Q: The target is a bacterial DnaJ domain protein: MVPPVAPAAAAPAPPPPPPGAAGKGSLDAGQAAELEARCAQLDQLDYFEVLRLPKDAPPAAIKKAFYAESRTYHPDRFYQLESKELKERVHELYKRVTEAYYVLRDDTKRKKYLADVTGPERAQKLRFTENSEAESKAAARKEHEEQIGTHPKGRQFYQLGASDFDAGRWSAAERNLKMALTYEPSNARYKEKLAEAKKKLEEEAKSKGDSFKIK

The starting minibinder is: MNLSKEEKEKLEEEIFEKYIELMDKDPKWIGSEEQEKLMWLKYILEDNGKLTEEQLEILEYIVEEVDKQ

This is the structural model for those sequences.
């Protein structure tokens, strides 16, 4: 648990919600019934359902829904509720709205989460965890690697050639980049890097200057 | 003393940026008291056009804590 921010001397009980300006200033009977229903179902909702969004919602809609929901269910609107259990569930709902936005606003996390909750493990995957985070980062690295090229061996040889290039092994870089091109002959990234390696080889040959013959 | 429209909008944006920055630094901050208060201050600013001196002190304190992370 993170230590709390040292309270400012001016932070007593939270002020009552601003009337009308933060949305509704108090709950009517319909709003209270909906709140109780939402809180009762909270553990069964995925993040799209928490934000009241379809699964194909675009990023702008996700941000808009987050702001609307976070404003509606902000805990400081409900500190006057008599039911301690309901107040705790409202706070939990608000935290879930925040979790939803954390995950859904990131393209890589959103794609992984969507696959998880539309697949056979939905019930176990409703919350995005440290394991989900690690898997999302691994998927992002894999997607980057695929942008290098479409053929696995082409990518492998490109990566070897790029590593050789960075280490100054220009001849090894040229060989590996030529091999990458055998798998993807039209790959512009491979062609550009090969040209760089050939240029470095030419520069190295000039700087050595020791090829002349002596008796 | 009310902020100009431009000053108000800039402050609103800065508060939201700190809100996002906090959870991007570490998911443990998700739903923290700091995040809740940042968003509440943003709502007050949007609704009232200004923050009280006490509210500004709270905001400054939280921003300093975020910047330490």
């Amino acid at each position: 648990m993170v230590p709390p921010v040292a309270p400012a001397a001016a932070a007593p009980a939270p002020p009552p919600p601003p009337p009308g300006a933060a949305g509704k200033g108090s709950l009517d009977a319909g709003q209270a019934a909906e709140l109780e229903a939402r809180c009762a179902q909270l553990d069964q909702l995925d993040y799209f359902e928490v934000l009241r969004l379809p699964k194909d919602a675009p990023p702008a809609a996700i941000k808009k829904a987050f702001y609307a929901e976070s404003r509606t269910y902000h805990p400081d609107r409900f500190y006057q509720l008599e039911s301690k259990e309901l107040k705790e569930r409202v706070h939990e709902l608000y935290k879930r709205v925040t979790e939803a936005y954390y995950v859904l606003r990131d393209d890589t996390k959103r794609k992984k989460y969507l696959a998880d909750v539309t697949g056979p493990e939905r019930a176990q995957k409703l919350r995005f965890t440290e394991n989900s985070e690690a898997e999302s980062k691994a998927a992002a690295r894999k997607e980057h690697e695929e942008q290098i090229g479409t053929h696995p061996k082409g990518r492998q040889f490109y990566q070897l050639g790029a590593s050789d290039f960075d280490a100054g092994r220009w001849s090894a870089a040229e060989r590996n980049l030529k091999m990458a091109l055998t798998y993807e002959p039209s790959n512009a990234r491979y062609k550009e890097k090969l040209a760089e390696a050939k240029k470095k080889l030419e520069e190295e040959a000039k700087s050595k200057g020791d090829s002349f013959k002596i008796k | 003393m009310n902020l100009s429209k431009e000053e108000k909008e800039k402050l609103e944006e800065e508060i939201f940026e700190k809100y996002i920055e906090l959870m991007d630094k570490d998911p443990k901050w998700i739903g923290s008291e700091e995040q809740e208060k940042l968003m509440w201050l943003k709502y007050i600013l949007e609704d009232n056009g200004k923050l009280t001196e006490e509210q500004l002190e709270i905001l400054e304190y939280i921003v300093e804590e975020v910047d330490k992370q």

A: Every structure and binding outcome discussed here is computed rather than measured.

Q: Binder M39 rests against target F66 and Y67. How does M39N affect predicted recognition of the target?

A: Recognition suffers badly, and no reliable binding pose emerges. A short, polar asparagine is probably a poor substitute for methionine against two aromatic rings.

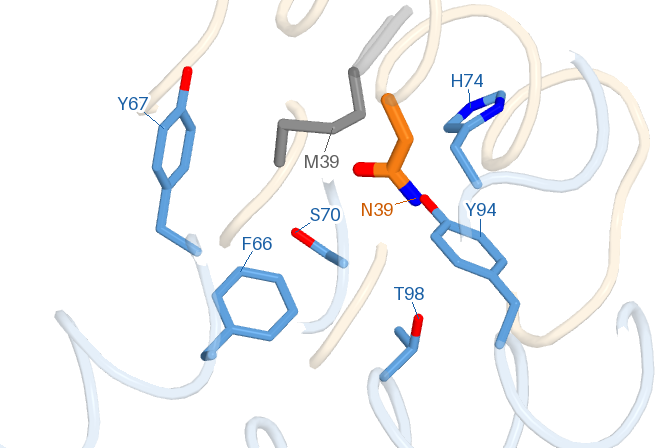
M39N overlaid on the parent's pose near target F66 and Y67, with the old side chain gray, the new one orange and target residues blue. In every panel, a dashed line is a polar contact in that particular model; the discussion ignores those that don't recur across predictions.

Q: Binder K37 forms a salt bridge with target D76. Is K37A favourable or unfavourable for binding?

A: Unfavourable, by prediction. Alanine makes no lasting contact, and two contacts elsewhere disappear. The charge pair likely helps seat the binder's second helix.

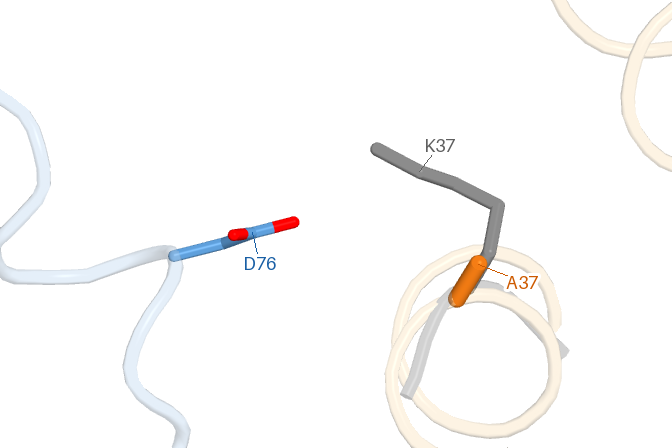
K37A beside target D76.

Q: Binder W40 lies against target P18, H74 and D76. Does W40H strengthen or weaken the modelled complex?

A: It does neither, so the parent sequence stays. Histidine loses target P18 but keeps the other two and hydrogen-bonds to D76, which may offset its smaller ring.

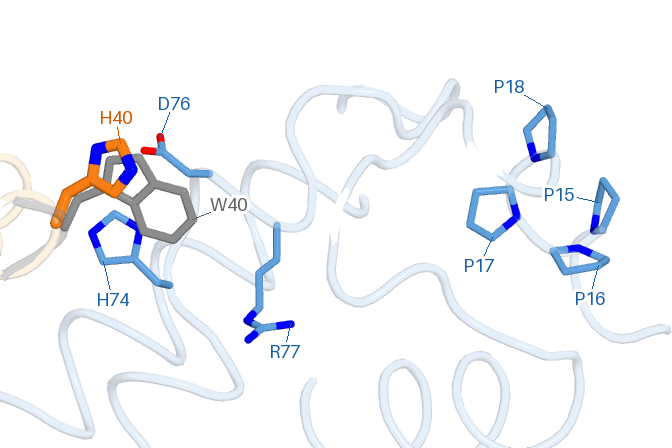
W40H with target P18, H74 and D76.

Q: Returning to binder M39, on target F66 and Y67, is M39K an improvement or a regression?

A: A large predicted regression, with no dependable pose. Lysine has the length that asparagine lacks but carries a charge, so both results suggest this spot needs a hydrophobic side chain.

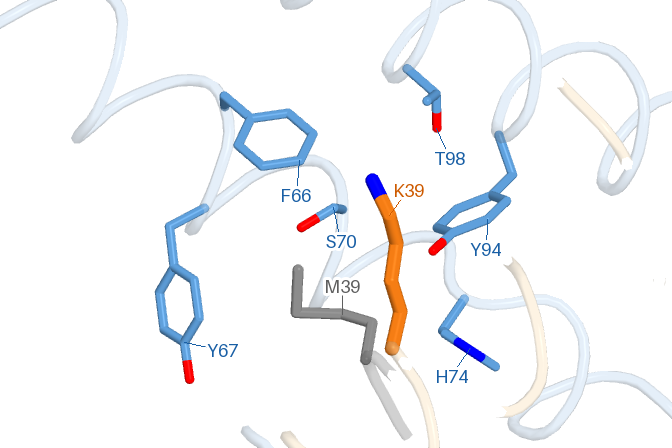
M39K overlaid on the parent's pose near target F66 and Y67.

Q: Binder loop residue I30 touches target T98, E99 and Y102, while binder W40 covers target P18, H74 and D76. Would I30L/W40L leave binding unaffected?

A: No, binding is expected to drop. The pose shifts, L30 retains only target Y102, and L40 loses target P18. Reduced packing is a plausible cause, though either mutation could be responsible.

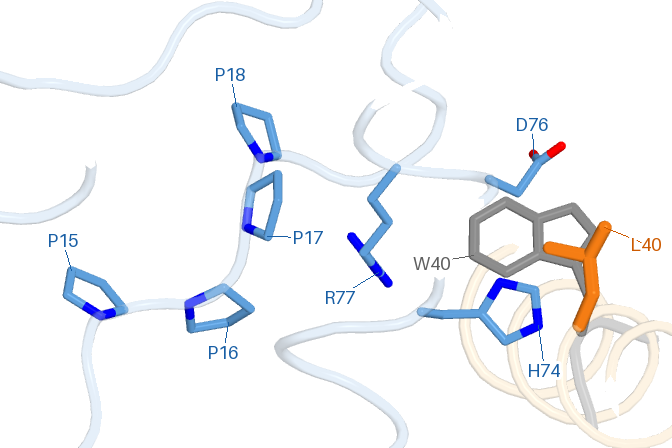
W40L with target P18, H74 and D76.

Q: Binder Q35 grazes target Y94 and T98, and binder Y61 has no stable contact. Does Q35E/Y61L give better affinity than the parent sequence?

A: No, poorer predicted affinity. E35 hydrogen-bonds to target Y94, but the pose moves and binder Y19 loses its hydrogen bond to target T98. The rearrangement may cost more than the new bond provides.

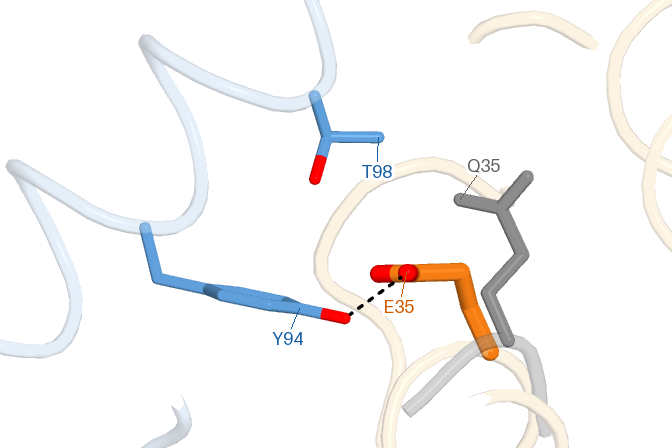
Q35E near target Y94 and T98, with the parent overlaid on the new pose.

Q: Binder K42 hydrogen-bonds to target Y67, while I58, in the binder's third helix, has no regular partner. What does K42I/I58Y do to recognition?

A: Predicted recognition improves, and this design becomes the parent sequence. I42 only brushes target Y67, but Y58 lies against target P14 and P15. Aromatic rings pack well on prolines, which could explain the gain, though neither mutation is tested alone.

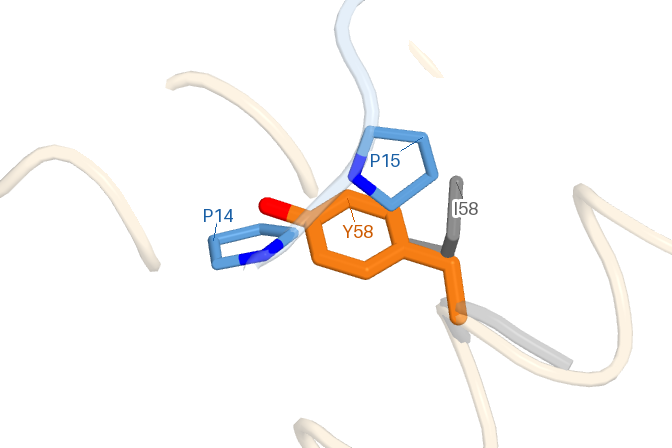
I58Y near target P14 and P15, with the parent overlaid on the new pose.

Q: Binder P27 just reaches target Y102, and binder Y58 sits on those prolines. Is P27F/Y58F favourable or unfavourable?

A: It looks neutral in the predictions and is not kept. F27 meets target Y102, F128, T129, E130 and E133, while F58 touches target P14 and P17. Binder W40 loses contact with target P17, so gains and losses may cancel.

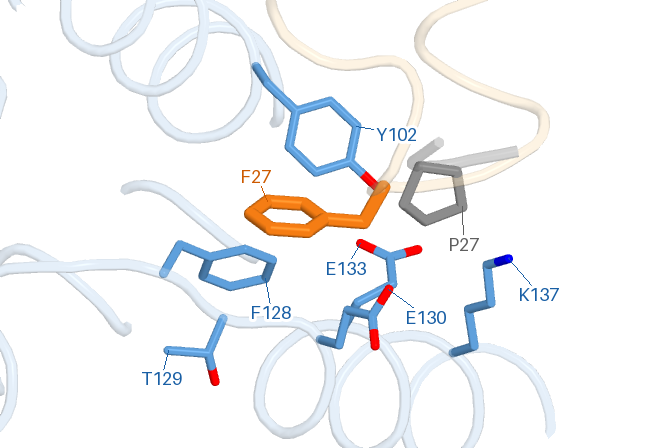
P27F with target Y102, F128, T129, E130 and E133.

Q: Binder I30 nestles against target T98, E99 and Y102, and binder E33 skims target P14. Does I30Q/E33A strengthen or weaken the complex?

A: It weakens the modelled complex. Neither new residue holds a contact, and the binder shifts, rearranging the contacts of its first helix. Losing the loop's hydrophobic anchor is a plausible cause, but E33A may contribute.

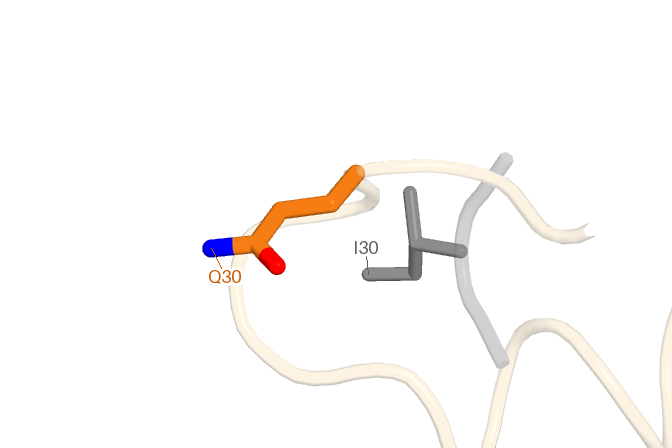
I30Q with the parent overlaid on the new pose and no target residue close enough to draw.

Q: Binder M23 leans on target Y102. Is M23F an improvement or a regression over the parent sequence?

A: A severe predicted regression. No convincing pose remains, perhaps because this site depends on methionine's slender, flexible shape.

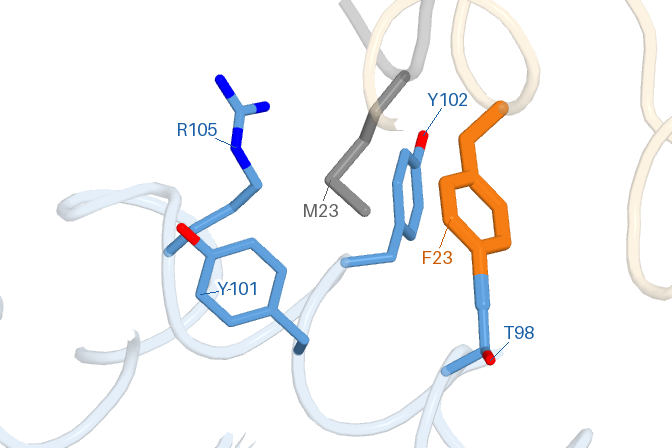
M23F with target T98, Y101, Y102 and R105.

Q: Given binder P27's marginal contact with target Y102, would P27R leave binding unaffected?

A: No, binding is predicted to rise, and P27R joins the parent sequence. Arginine hydrogen-bonds to the backbone of target F128, lies along T129 and E130, and forms a salt bridge with E133. Its reach and positive charge appear to suit this acidic patch.

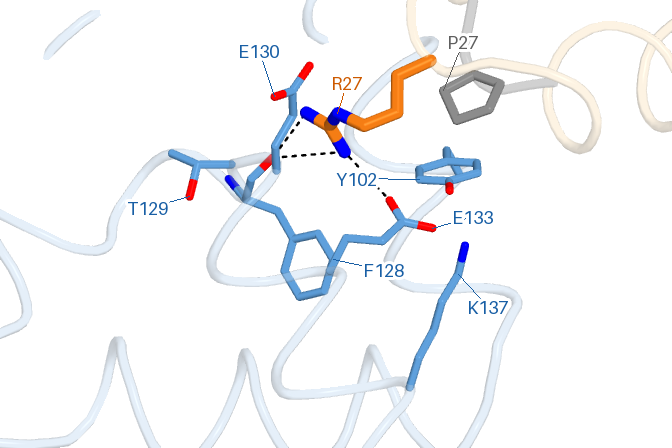
P27R with target F128, T129, E130 and E133.

Q: Binder I20 contacts target Y101 and R105, and binder E46 pairs with target R71. Does I20S/E46A give better affinity?

A: No, computed affinity is poorer. Serine scarcely reaches those partners, and alanine cannot form the salt bridge. Either loss could matter, and new polar contacts to target K63 and Y94 apparently fail to compensate.

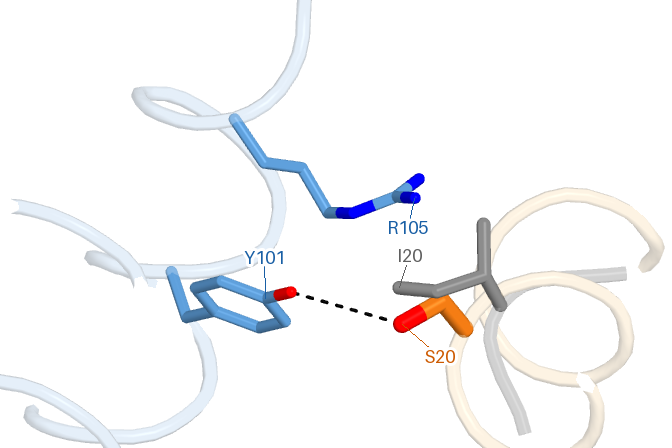
I20S with target Y101 and R105.

Q: Back at binder M23, against target Y102, how does M23V affect recognition?

A: Predicted recognition suffers greatly. Valine still touches target Y102, so the contacts do not explain the drop. Together with M23F, it suggests that methionine's shape matters beyond its hydrophobicity.

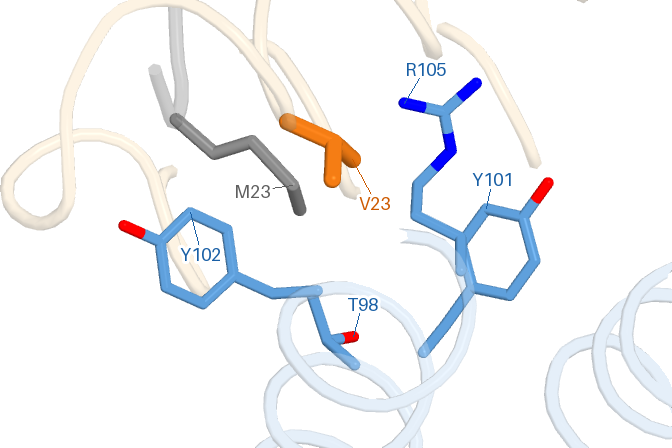
M23V with target T98, Y101, Y102 and R105.

Q: Binder Q35 makes only glancing contact with target Y94 and T98. Is Q35F favourable or unfavourable?

A: Favourable in the predictions, so it enters the parent sequence. Phenylalanine makes no persistent target contact, which leaves the gain unexplained.

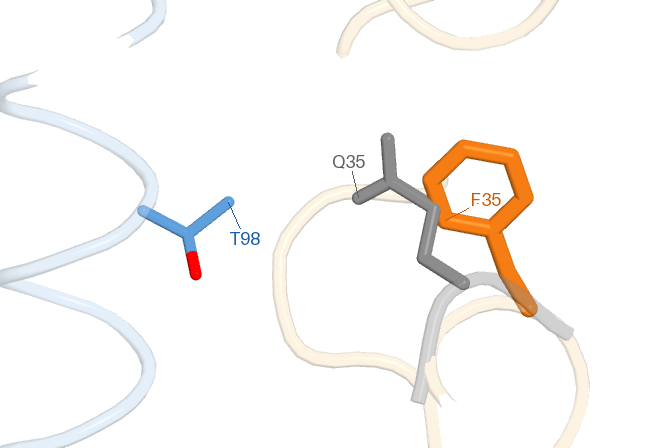
Q35F near target T98.

Q: Binder E36 touches target Y94 and has a backbone hydrogen bond with target H74. Does E36F strengthen or weaken the complex?

A: It sharply weakens the predicted complex. Phenylalanine keeps both interactions and adds target P75 and H91, so the contacts offer no clear cause. The site may tolerate the bulk or the lost charge poorly.

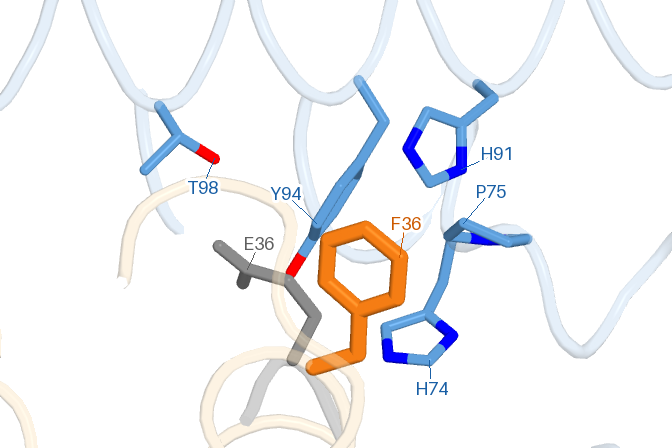
E36F with target H74, P75, H91 and Y94.

Q: Binder I44 rests on target P18. Is I44R an improvement or a regression?

A: A predicted regression. Arginine finds no stable partner, so it probably gives up useful nonpolar packing for nothing in return.

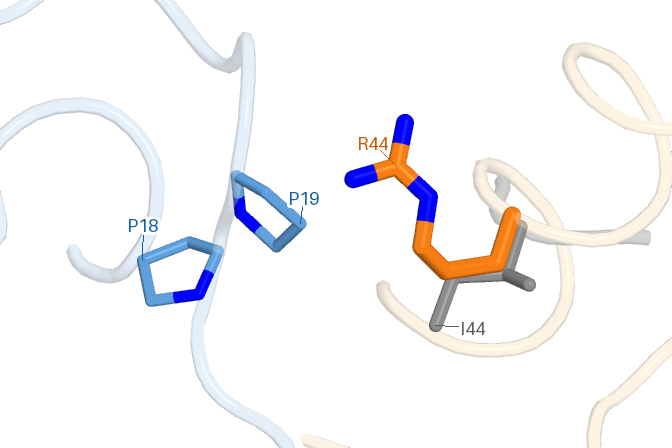
I44R near target P18 and P19.

Q: With binder I20 on target Y101 and R105, and binder I44 on target P18, would I20N/I44R leave binding unaffected?

A: No, binding is expected to drop. N20 hydrogen-bonds to target Y101 and still touches R105, while R44 sits near target R71, where like charges may repel. Since I44R is unfavourable alone, the effect of I20N remains uncertain.

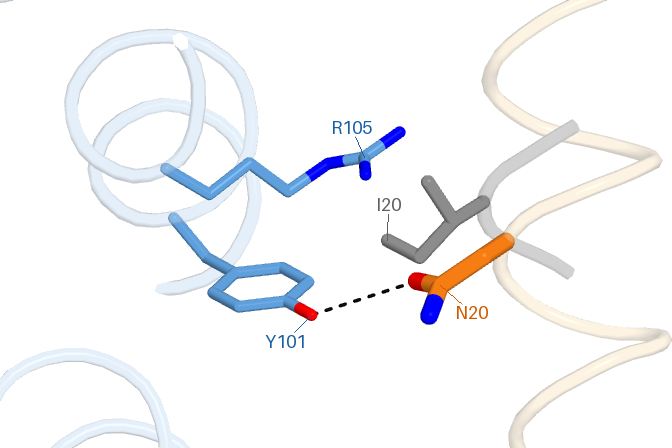
I20N with target Y101 and R105.

Q: Which design is best overall?

A: The one carrying P27R/Q35F/K42I/I58Y, predicted to bind far better than the start and with a confidently modelled interface: MNLSKEEKEKLEEEIFEKYIELMDKDRKWIGSEEFEKLMWLIYILEDNGKLTEEQLEYLEYIVEEVDKQ

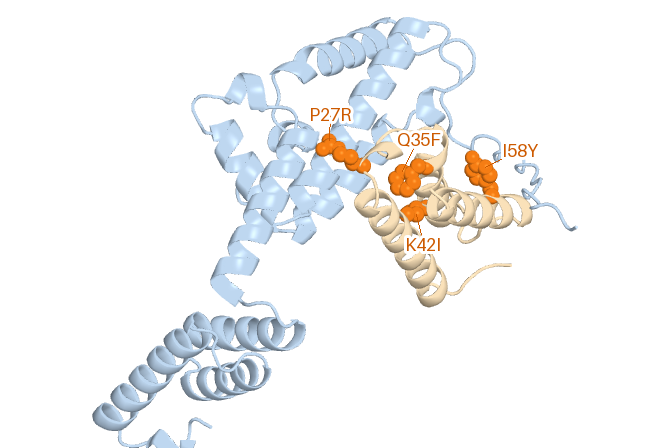
The final complex, with the target pale blue, the binder pale orange and side chains that differ from the start as orange spheres.

Q: What does this target want from a binder?

A: The predictions favour hydrophobic packing on the target's aromatic residues: binder F16, Y19 and M39 on target F66, binder I20 on target Y101, and binder M23 and I30 on target Y102. Along the target's proline-rich stretch, they favour nonpolar binder I44 and probably an aromatic ring at binder position 58. Binder position 40 accepts tryptophan or histidine, and position 35 prefers phenylalanine to glutamine for unclear reasons.

Around that core, the favoured design matches charges: binder R27 with target E133, binder K37 with target D76, binder D24 with target R105, and binder E46 and D47 with target R71. Binder Y43 adds hydrogen bonds to target S70 and R71.

In the binder, the predictions argue against polar or charged residues at 39, phenylalanine or valine at 23, phenylalanine at 36, alanine at 37 and arginine at 44. Extra contacts alone do not ensure better predicted binding.